A tyrosine sits amid the helical surface that a 63-residue minibinder was modelled against, with hydrophobic side chains beside it and charged ones around the edges. That surface belongs to the target, a DUF86 domain-containing protein from Archaea. All structures and outcomes described here were computed, and none was verified by measurement.

Target sequence: MRFNMKRKDQYSRKLEFIIDKISILPDNIEENIFYIDALFYRLQVSINVAMDVIAMLCKDLGITVRDDYSNIDDLESLNIFQKDLLKHLRRLNGLRNVLVHRYNKIEEERIIQEKKNFVDNLKKFVKDVEKVINERLQLSK

Starting binder sequence: QPIDKKDHEIAAELDREIDSGEASDEEYEKLFEKAEAYARKKGHDFLLELINLFKEFAEVMRD

Folding the sequences together gives this model.
């Protein structure tokens, strides 16, 4: 493996950012507009960082970096991630567009109801990336 | 103290500037100082927390 300790630190900081931002909101979020906006903005920035991590993985695996969906498709073809993870990542990337608009109450209620799924998928993403870094990109001893 | 449409537009501008990655450190600092001054004048504690979220996002994206 040939990337240096600085690159490993870059991955670690971005993965820790994702975990830190999705870690906690109360279960009864729909009755508190602060928690709704906090959830949505935390999801938004976490998905943006996740897509940046995807681009970093493409680059480190010798894949040309393109748009977010193309990067996900290219990584999927390598079969190095857990089953269905990339399907969930596409859904998270699509969620980002909905989060930016924010004024559709039907979409907001759907996002709140699926909050646990989105959070669990981001946690699964972080675990899978840590495994890929350690097993395939291997840092210096 | 609900955040309104203008507050969301400020967050969207921060997101775009961070995603572009084109701003210098000095330009980022001025952008965040302006956003923080706006939020403090409005007396909007949650908006200050939101701006801090975007500051942390900007720092992690610059690595």
């Amino acid at each position: 493996m040939r990337f240096n300790m600085k690159r490993k630190d870059q991955y670690s900081r971005k993965l820790e950012f994702i975990i830190d931002k999705i870690s906690i909101l109360p279960d009864n979020i729909e009755e508190n507009i602060f928690y709704i906006d906090a959830l949505f903005y935390r999801l938004q920035v976490s998905i943006n960082v996740a897509m940046d991590v995807i681009a970093m993985l493409c680059k480190d695996l010798g894949i040309t970096v393109r748009d977010d969906y193309s990067n996900i498709d290219d990584l999927e073809s390598l079969n190095i991630f857990q089953k269905d993870l990339l399907k969930h990542l596409r859904r998270l990337n699509g969620l980002r567009n909905v989060l930016v608009h924010r004024y559709n109450k039907i979409e907001e209620e759907r996002i709140i109801q699926e909050k646990k799924n989105f959070v669990d998928n981001l946690k699964k993403f972080v675990k899978d990336v840590e495994k890929v870094i350690n097993e395939r990109l291997q840092l210096s001893k | 103290q609900p955040i309104d449409k203008k507050d969301h537009e400020i967050a969207a501008e921060l997101d775009r500037e961070i995603d572009s990655g084109e701003a210098s450190d000095e330009e980022y600092e001025k952008l965040f100082e302006k956003a923080e001054a706006y939020a403090r004048k409005k007396g909007h504690d949650f908006l200050l927390e939101l701006i801090n979220l975007f500051k942390e996002f900007a720092e992690v994206m610059r690595d």

The tyrosine, target Y41, was met by H8 and A11 from the binder's first helix and by L50, L53 and F54 from its third. That third helix ran the length of the site. At one end, binder F46 rested on target F34, D37 and A38. Further along, binder E56 paired with target K21, while binder F57, V60 and M61 covered the region around target F17 and V49. The binder's N-terminal loop lay by target I33, F34 and D37, and its C-terminal residue reached target Q10 and R13. This design was the initial baseline, and each mutant was made from, and compared with, the best design so far.

Changing Q to I at position 1 and I to L at position 3 appeared to improve predicted binding. Binder Q1 had rested against target F34, whereas I1 found no lasting contact, and L3 lay against target D37 just as I3 had. These contacts did not explain the gain, and neither edit could be credited alone. Both were carried into the new baseline.

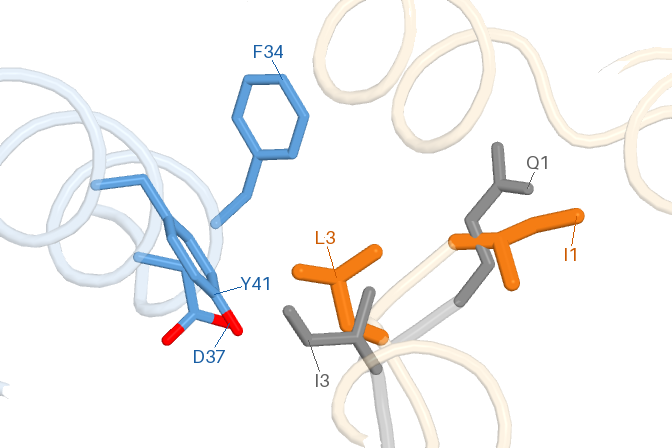
I to L at position 3 and Q to I at position 1, with old side chains in gray, new ones in orange, and target F34, D37 and Y41 in blue. The close-ups each come from a single predicted structure, whose polar contacts are dashed; some don't hold up in repeat predictions, and the text doesn't count them.

L to K at position 53 was expected to lower affinity sharply. Binder L53 had nestled among target K21, Y41, R42 and V45, and the mutant could not be placed on the target with confidence. Lysine probably both removed a good hydrophobic fit and brought a positive charge between positively charged target side chains. The baseline kept its leucine.

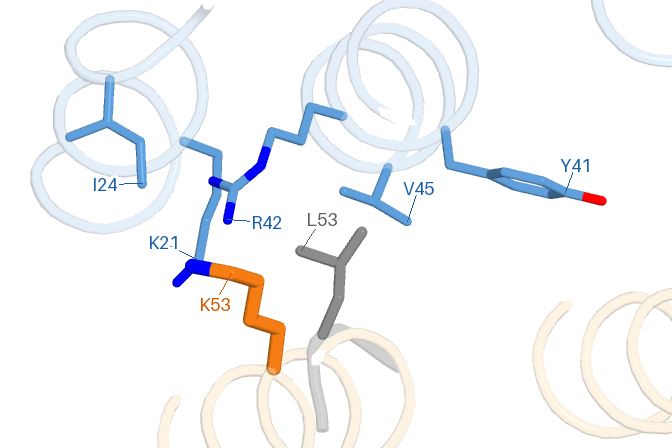
L to K at position 53, laid onto the baseline pose, with target K21, Y41, R42 and V45.

Against the baseline, L to V at position 3, F to Y at position 46 and F to Y at position 57 together greatly lowered predicted affinity. Binder V3 touched target F34 instead of D37, and Y46 kept target F34 but lost D37 and A38. Binder Y57 preserved the old packing and added a hydrogen bond to target N48, while binder D15 lost its own bond to that residue. Binder H8 also left target Y41 to hydrogen-bond with D37. The new bonds apparently did not repay the wider rearrangement, and the edits were dropped.

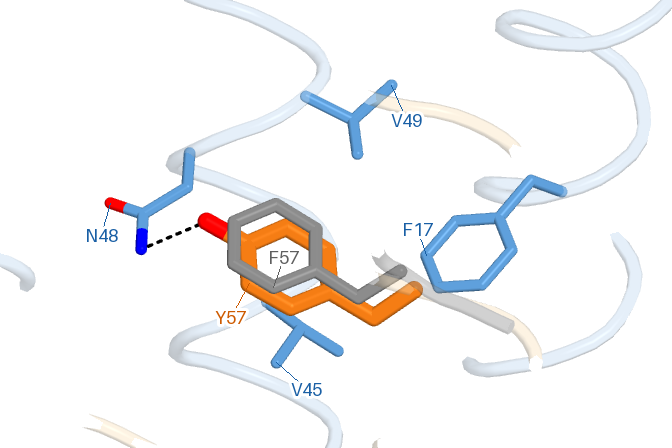
F to Y at position 57, with target F17, V45, N48 and V49.

The modelled grip of the mutant with E to Y at position 59 neither tightened nor loosened appreciably. Neither side chain made sustained contact with the target, which probably explains why trading a charge for an aromatic ring mattered so little. The baseline retained E59.

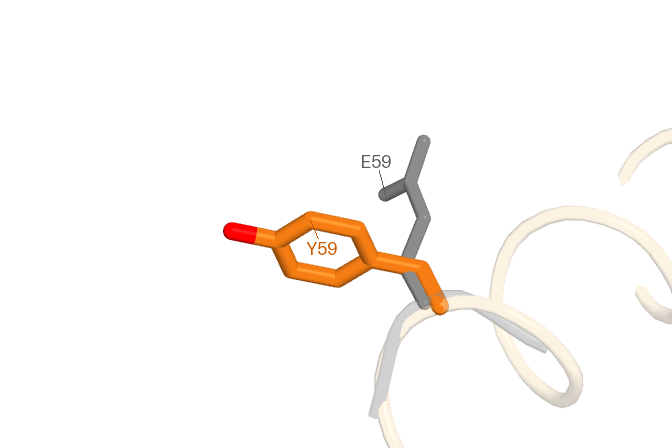
E to Y at position 59, with no target residue near enough to be drawn.

With F to H at position 57 present, the binder's hold was predicted to stay about the same. Binder H57 kept the phenylalanine's contacts with target F17, V45 and N48 but not V49, and binder D63 picked up target M5. A smaller, more polar ring seemed able to cover enough of this patch, but with no clear gain it was not adopted.

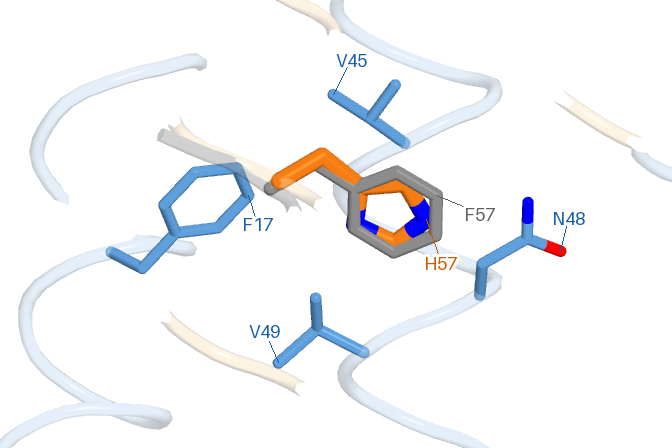
F to H at position 57, with target F17, V45, N48 and V49.

Given F to W at position 46, the target was expected to find the binder an essentially unchanged partner. Binder W46 still lay against target F34 and D37, although the contact with A38 disappeared. The broad indole ring may have supplied comparable packing without it. F46 stayed in the baseline.

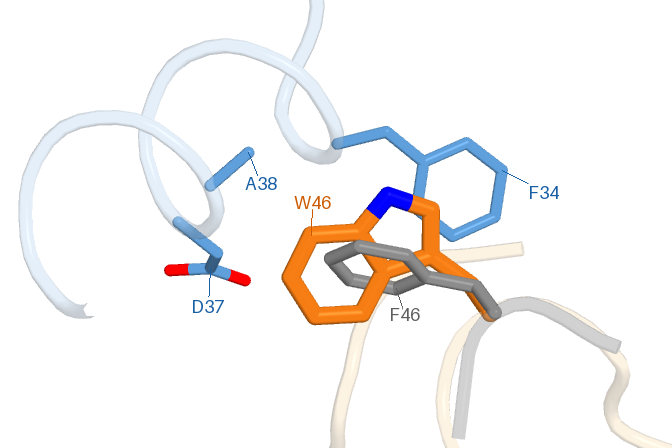
F to W at position 46, with target F34, D37 and A38.

L to P at position 3 together with E to R at position 56 appeared to impair predicted binding severely. Binder L3 had leaned on target D37, and E56 had formed a salt bridge with target K21, but the mutant yielded no reliable pose. Arginine would face that lysine with a like charge, and proline could restrict the loop. Either might have been responsible, and neither was kept.

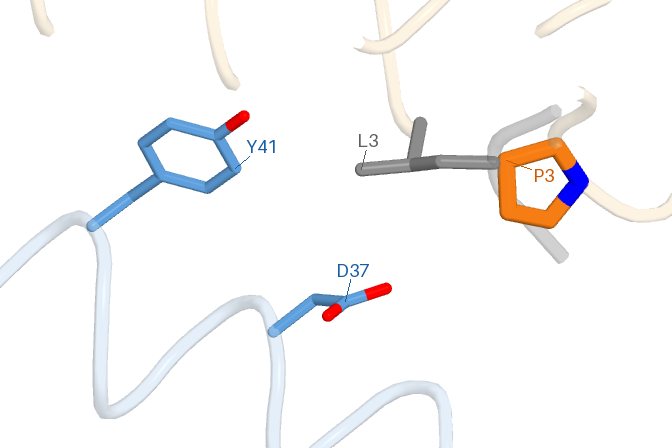
L to P at position 3, laid onto the baseline pose, with target D37 and Y41.

E to L at position 49 was expected to leave affinity roughly intact. Binder E49 only grazed target F34, and L49 made no persistent contact. A hydrophobic side chain presumably offered little where it had no target surface to bury against, and the baseline stood.

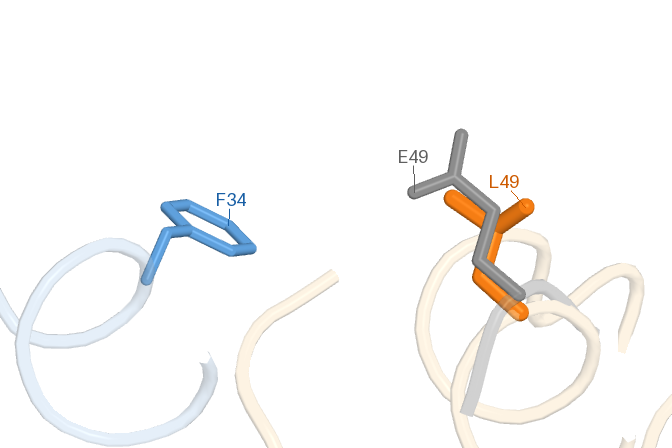
E to L at position 49, with target F34.

Relative to the baseline, A to V at position 11, D to P at position 15 and M to W at position 61 lowered computed affinity by a wide margin. Binder V11 still met target Y41. Binder D15 had hydrogen-bonded to target Q44 and N48, whereas P15 merely rested on Q44. Binder W61 kept target D52 but traded V49 for N48, and binder V60 and D63 lost their packing against target R13. Proline, which cannot make those side-chain bonds and tends to disrupt helices, was a plausible culprit, though it was not tested alone. All three edits were discarded.

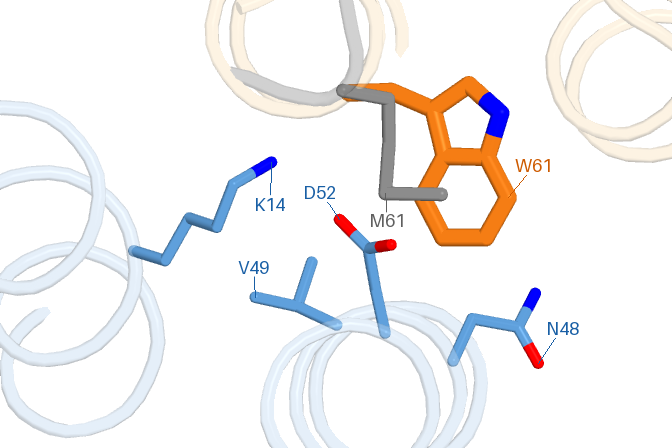
M to W at position 61, with target K14, N48, V49 and D52.

With L to D at position 3, E to F at position 56 and M to Y at position 61, the mutant's predicted grip loosened drastically. No trustworthy pose emerged, leaving only the old contacts as clues. Aspartate would put a negative charge beside target D37, phenylalanine could not form the salt bridge to target K21, and tyrosine might fit target V49 and D52 less well than flexible methionine. The baseline was unchanged.

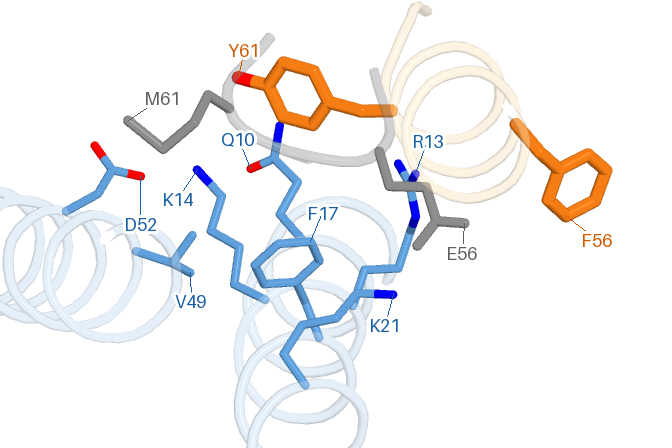
M to Y at position 61 and E to F at position 56, laid onto the baseline pose, with target residues including F17, K21, V49 and D52.

Once D to N at position 19, F to R at position 46 and V to F at position 60 were present, the binder's hold was predicted to loosen greatly. Binder N19 brushed target N48 as D19 had, and F60 kept the valine's contacts with target R13, K14 and F17, including the backbone hydrogen bond to K14. Binder R46, however, retained only target F34. Elsewhere, binder M61 lost target V49, and binder D63 stopped packing against target R13. Poorer coverage at one end of the helix and crowding at the other may both have contributed, and the mutant was set aside.

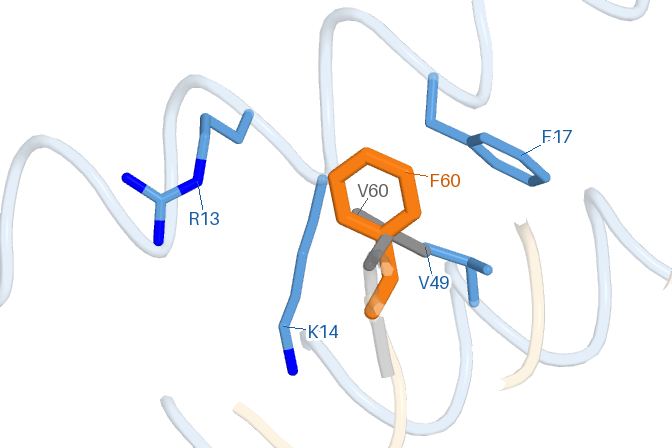
V to F at position 60, with target R13, K14, F17 and V49.

With E to L at position 49, M to G at position 61 and D to P at position 63 built in, the target was expected to find the binder a much looser partner. The mutant had no dependable pose and was not retained. Since the edit at position 49 had been neutral alone, suspicion fell on the others. Glycine removed the side chain that had met target V49 and D52, and proline removed the charge that had paired with target R13.

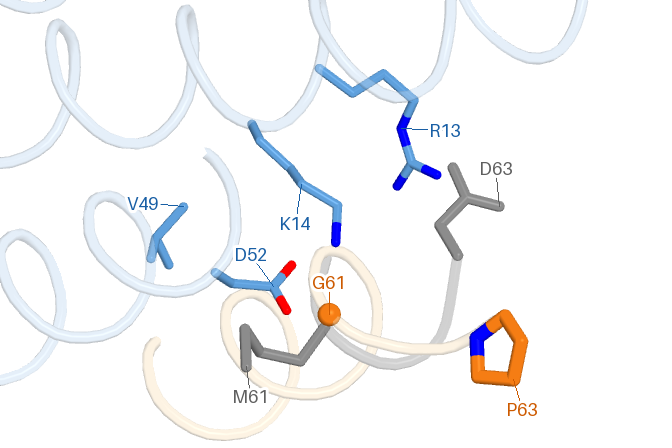
M to G at position 61 and D to P at position 63, laid onto the baseline pose, with target R13, K14, V49 and D52.

A to M at position 11, F to N at position 46 and V to D at position 60 appeared to weaken modelled binding drastically. Where this mutant would sit was uncertain. It lengthened the side chain facing target Y41, removed the ring that had covered target F34 and A38, and put a carboxylate by target F17. Losing hydrophobic packing at both ends of the third helix was a likely cost, even with the positive target residues R13 and K14 near the aspartate. None of the edits went forward.

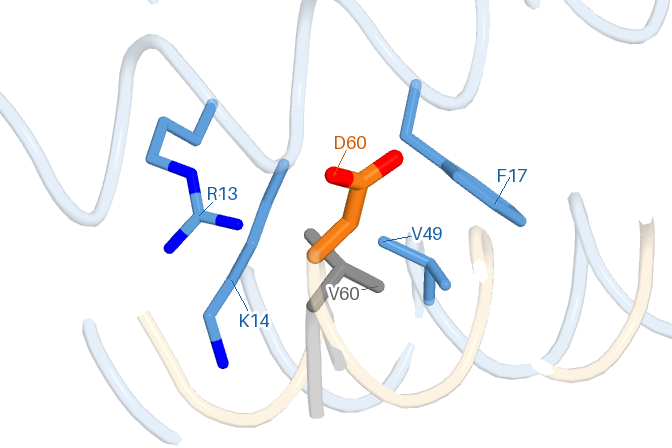
V to D at position 60, laid onto the baseline pose, with target R13, K14, F17 and V49.

L to H at position 3 was expected to lower affinity steeply. Where leucine had simply rested against target D37, histidine hydrogen-bonded to it and touched target F34. Meanwhile binder H8 lost both its hydrogen bond and its packing with target Y41, and binder D15 lost its bond to target N48. The mutant containing V3 had shown the same losses, suggesting that this loop position influenced how the first helix was seated. L3 remained.

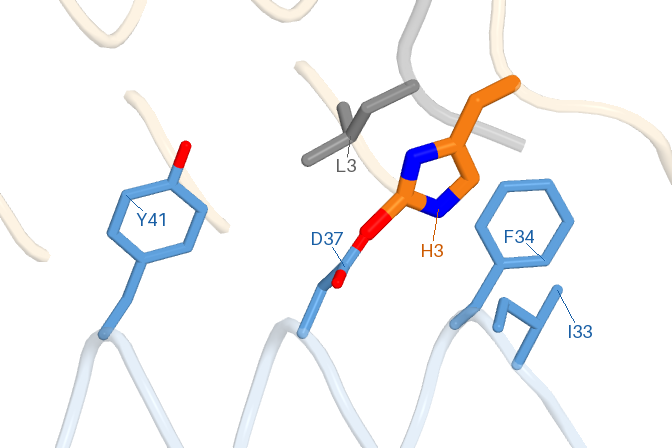
L to H at position 3, with target I33, F34, D37 and Y41.

Compared with the baseline, A to L at position 11 raised predicted affinity. Both side chains lay against target Y41, so the gain involved no new partner. Leucine probably covered more of the aromatic ring than alanine's methyl group could. Because the edit came alone, it could be given the credit, and this mutant became the baseline.

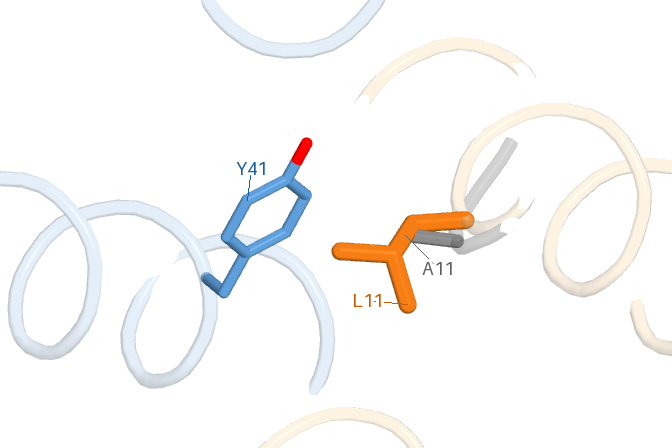
A to L at position 11, with target Y41.

The computed grip of the mutant with L to K at position 3 loosened. Leucine's packing against target D37 gave way to glancing contacts with target I33, D37 and E108. Although acidic partners were nearby, lysine formed no salt bridge, so it seemed to surrender a steady contact for little return. The edit was not kept.

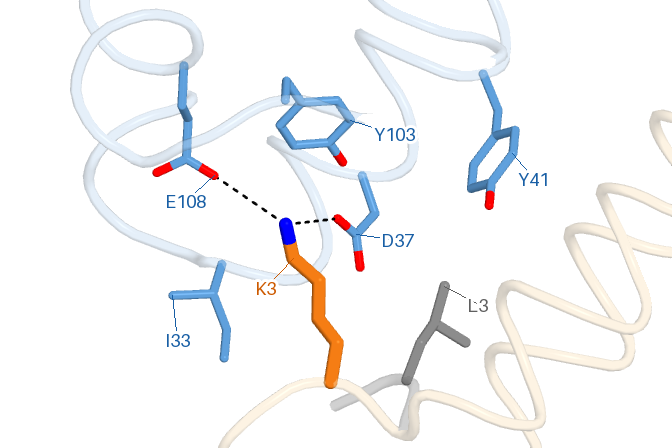
L to K at position 3, with target I33, D37, Y41, Y103 and E108.

With I to Q at position 1, D to V at position 19 and D to Q at position 63 in place, the binder's hold was predicted to tighten. Position 1, now back to its starting residue, only skimmed target F34 before and after, as position 19 did target N48. In this baseline, binder D63 had only a faint contact with target Q10. Its replacement, Q63, made a backbone hydrogen bond to Q10 and both packed against and hydrogen-bonded to target R13, although binder V60 lost its backbone bond to target K14. A better-anchored C-terminus was a reasonable explanation, but no mutant isolated it. All three edits entered the baseline.

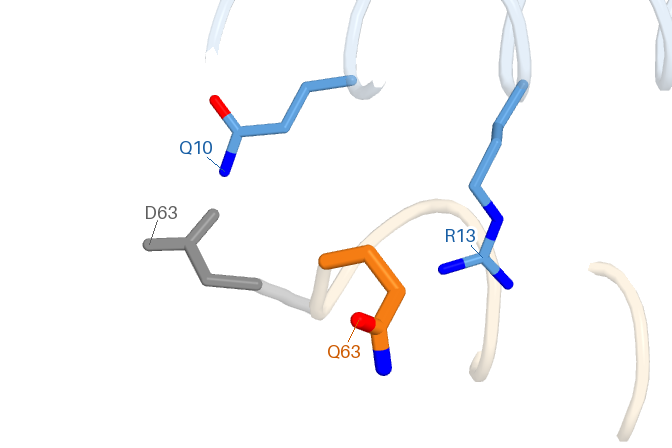
D to Q at position 63, with target Q10 and R13.

Given Q to W at position 1, L to I at position 11 and E to Y at position 56, the target was expected to find the binder a far looser partner. No convincing pose was obtained. Tyrosine removed the charge that had paired with target K21, isoleucine might have fitted target Y41 less well, and tryptophan added bulk near target F34. Their effects could not be separated, and the baseline stood.

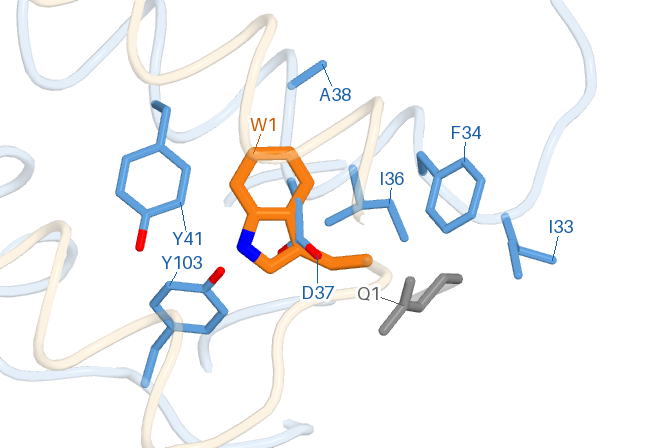
Q to W at position 1, laid onto the baseline pose, with target residues including I33, F34, I36 and D37.

L to E at position 11 appeared to impair predicted binding severely. Binder E11 still lay against target Y41 and even hydrogen-bonded to it, but its negative charge came close to target D37. Binder H8 lost its own bond to Y41, and binder P2 and L3 came away from target F34 and D37, respectively. Charge repulsion plausibly unsettled the N-terminal region, and L11 was retained.

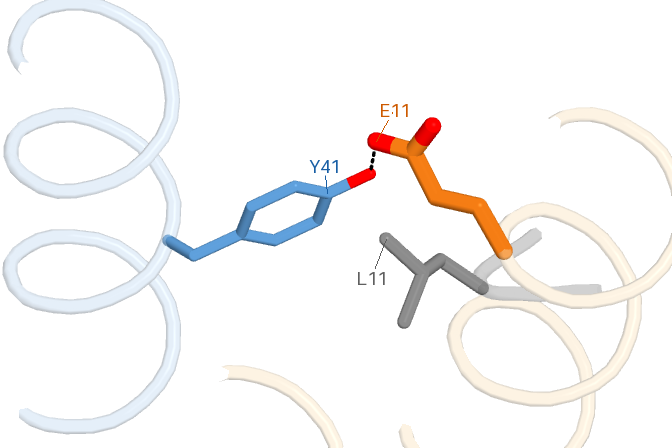
L to E at position 11, with the old binder laid onto the new pose beside target Y41.

The best design overall was therefore the baseline carrying I to L at position 3, A to L at position 11, D to V at position 19 and D to Q at position 63. It was predicted to bind far better than the starting design, and its interface was modelled with confidence.

Final binder sequence: QPLDKKDHEILAELDREIVSGEASDEEYEKLFEKAEAYARKKGHDFLLELINLFKEFAEVMRQ

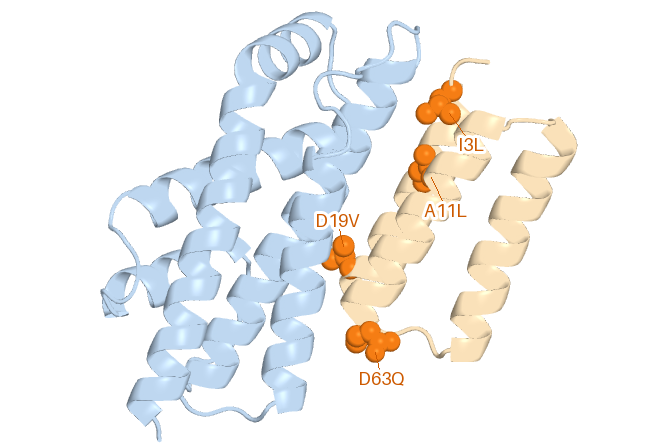
The whole final complex, with the target in pale blue, the binder in pale orange and side chains that differ from the start as orange spheres.

Taken together, the predictions favored a binder that surrounded target Y41 with hydrophobic side chains at positions 11, 50, 53 and 54, supported by hydrogen bonds from binder H8 to that tyrosine and from binder D15 to target Q44 and N48. Single edits gave the firmest lessons: leucine was preferred to alanine or glutamate at position 11, to lysine at position 53, and to histidine or lysine at position 3. Aromatic rings suited binder position 46, over target F34, and position 57, over target F17 and V45. Phenylalanine served at both, with tryptophan tolerated at the former and histidine at the latter, although a mutant that included tyrosine at both fared very poorly.

Combined edits supported, less directly, a glutamate at binder position 56 to pair with target K21, moderately sized hydrophobic residues at positions 60 and 61, and a glutamine at position 63 beside target Q10 and R13. Binder positions 49 and 59 were indifferent to the single edits tried. The predictions argued against charge within the hydrophobic center, like charges beside target D37 or K21 and, more tentatively, proline within the first helix. They also disfavored new hydrogen bonds that came at the expense of the contacts already seating the binder around target Y41.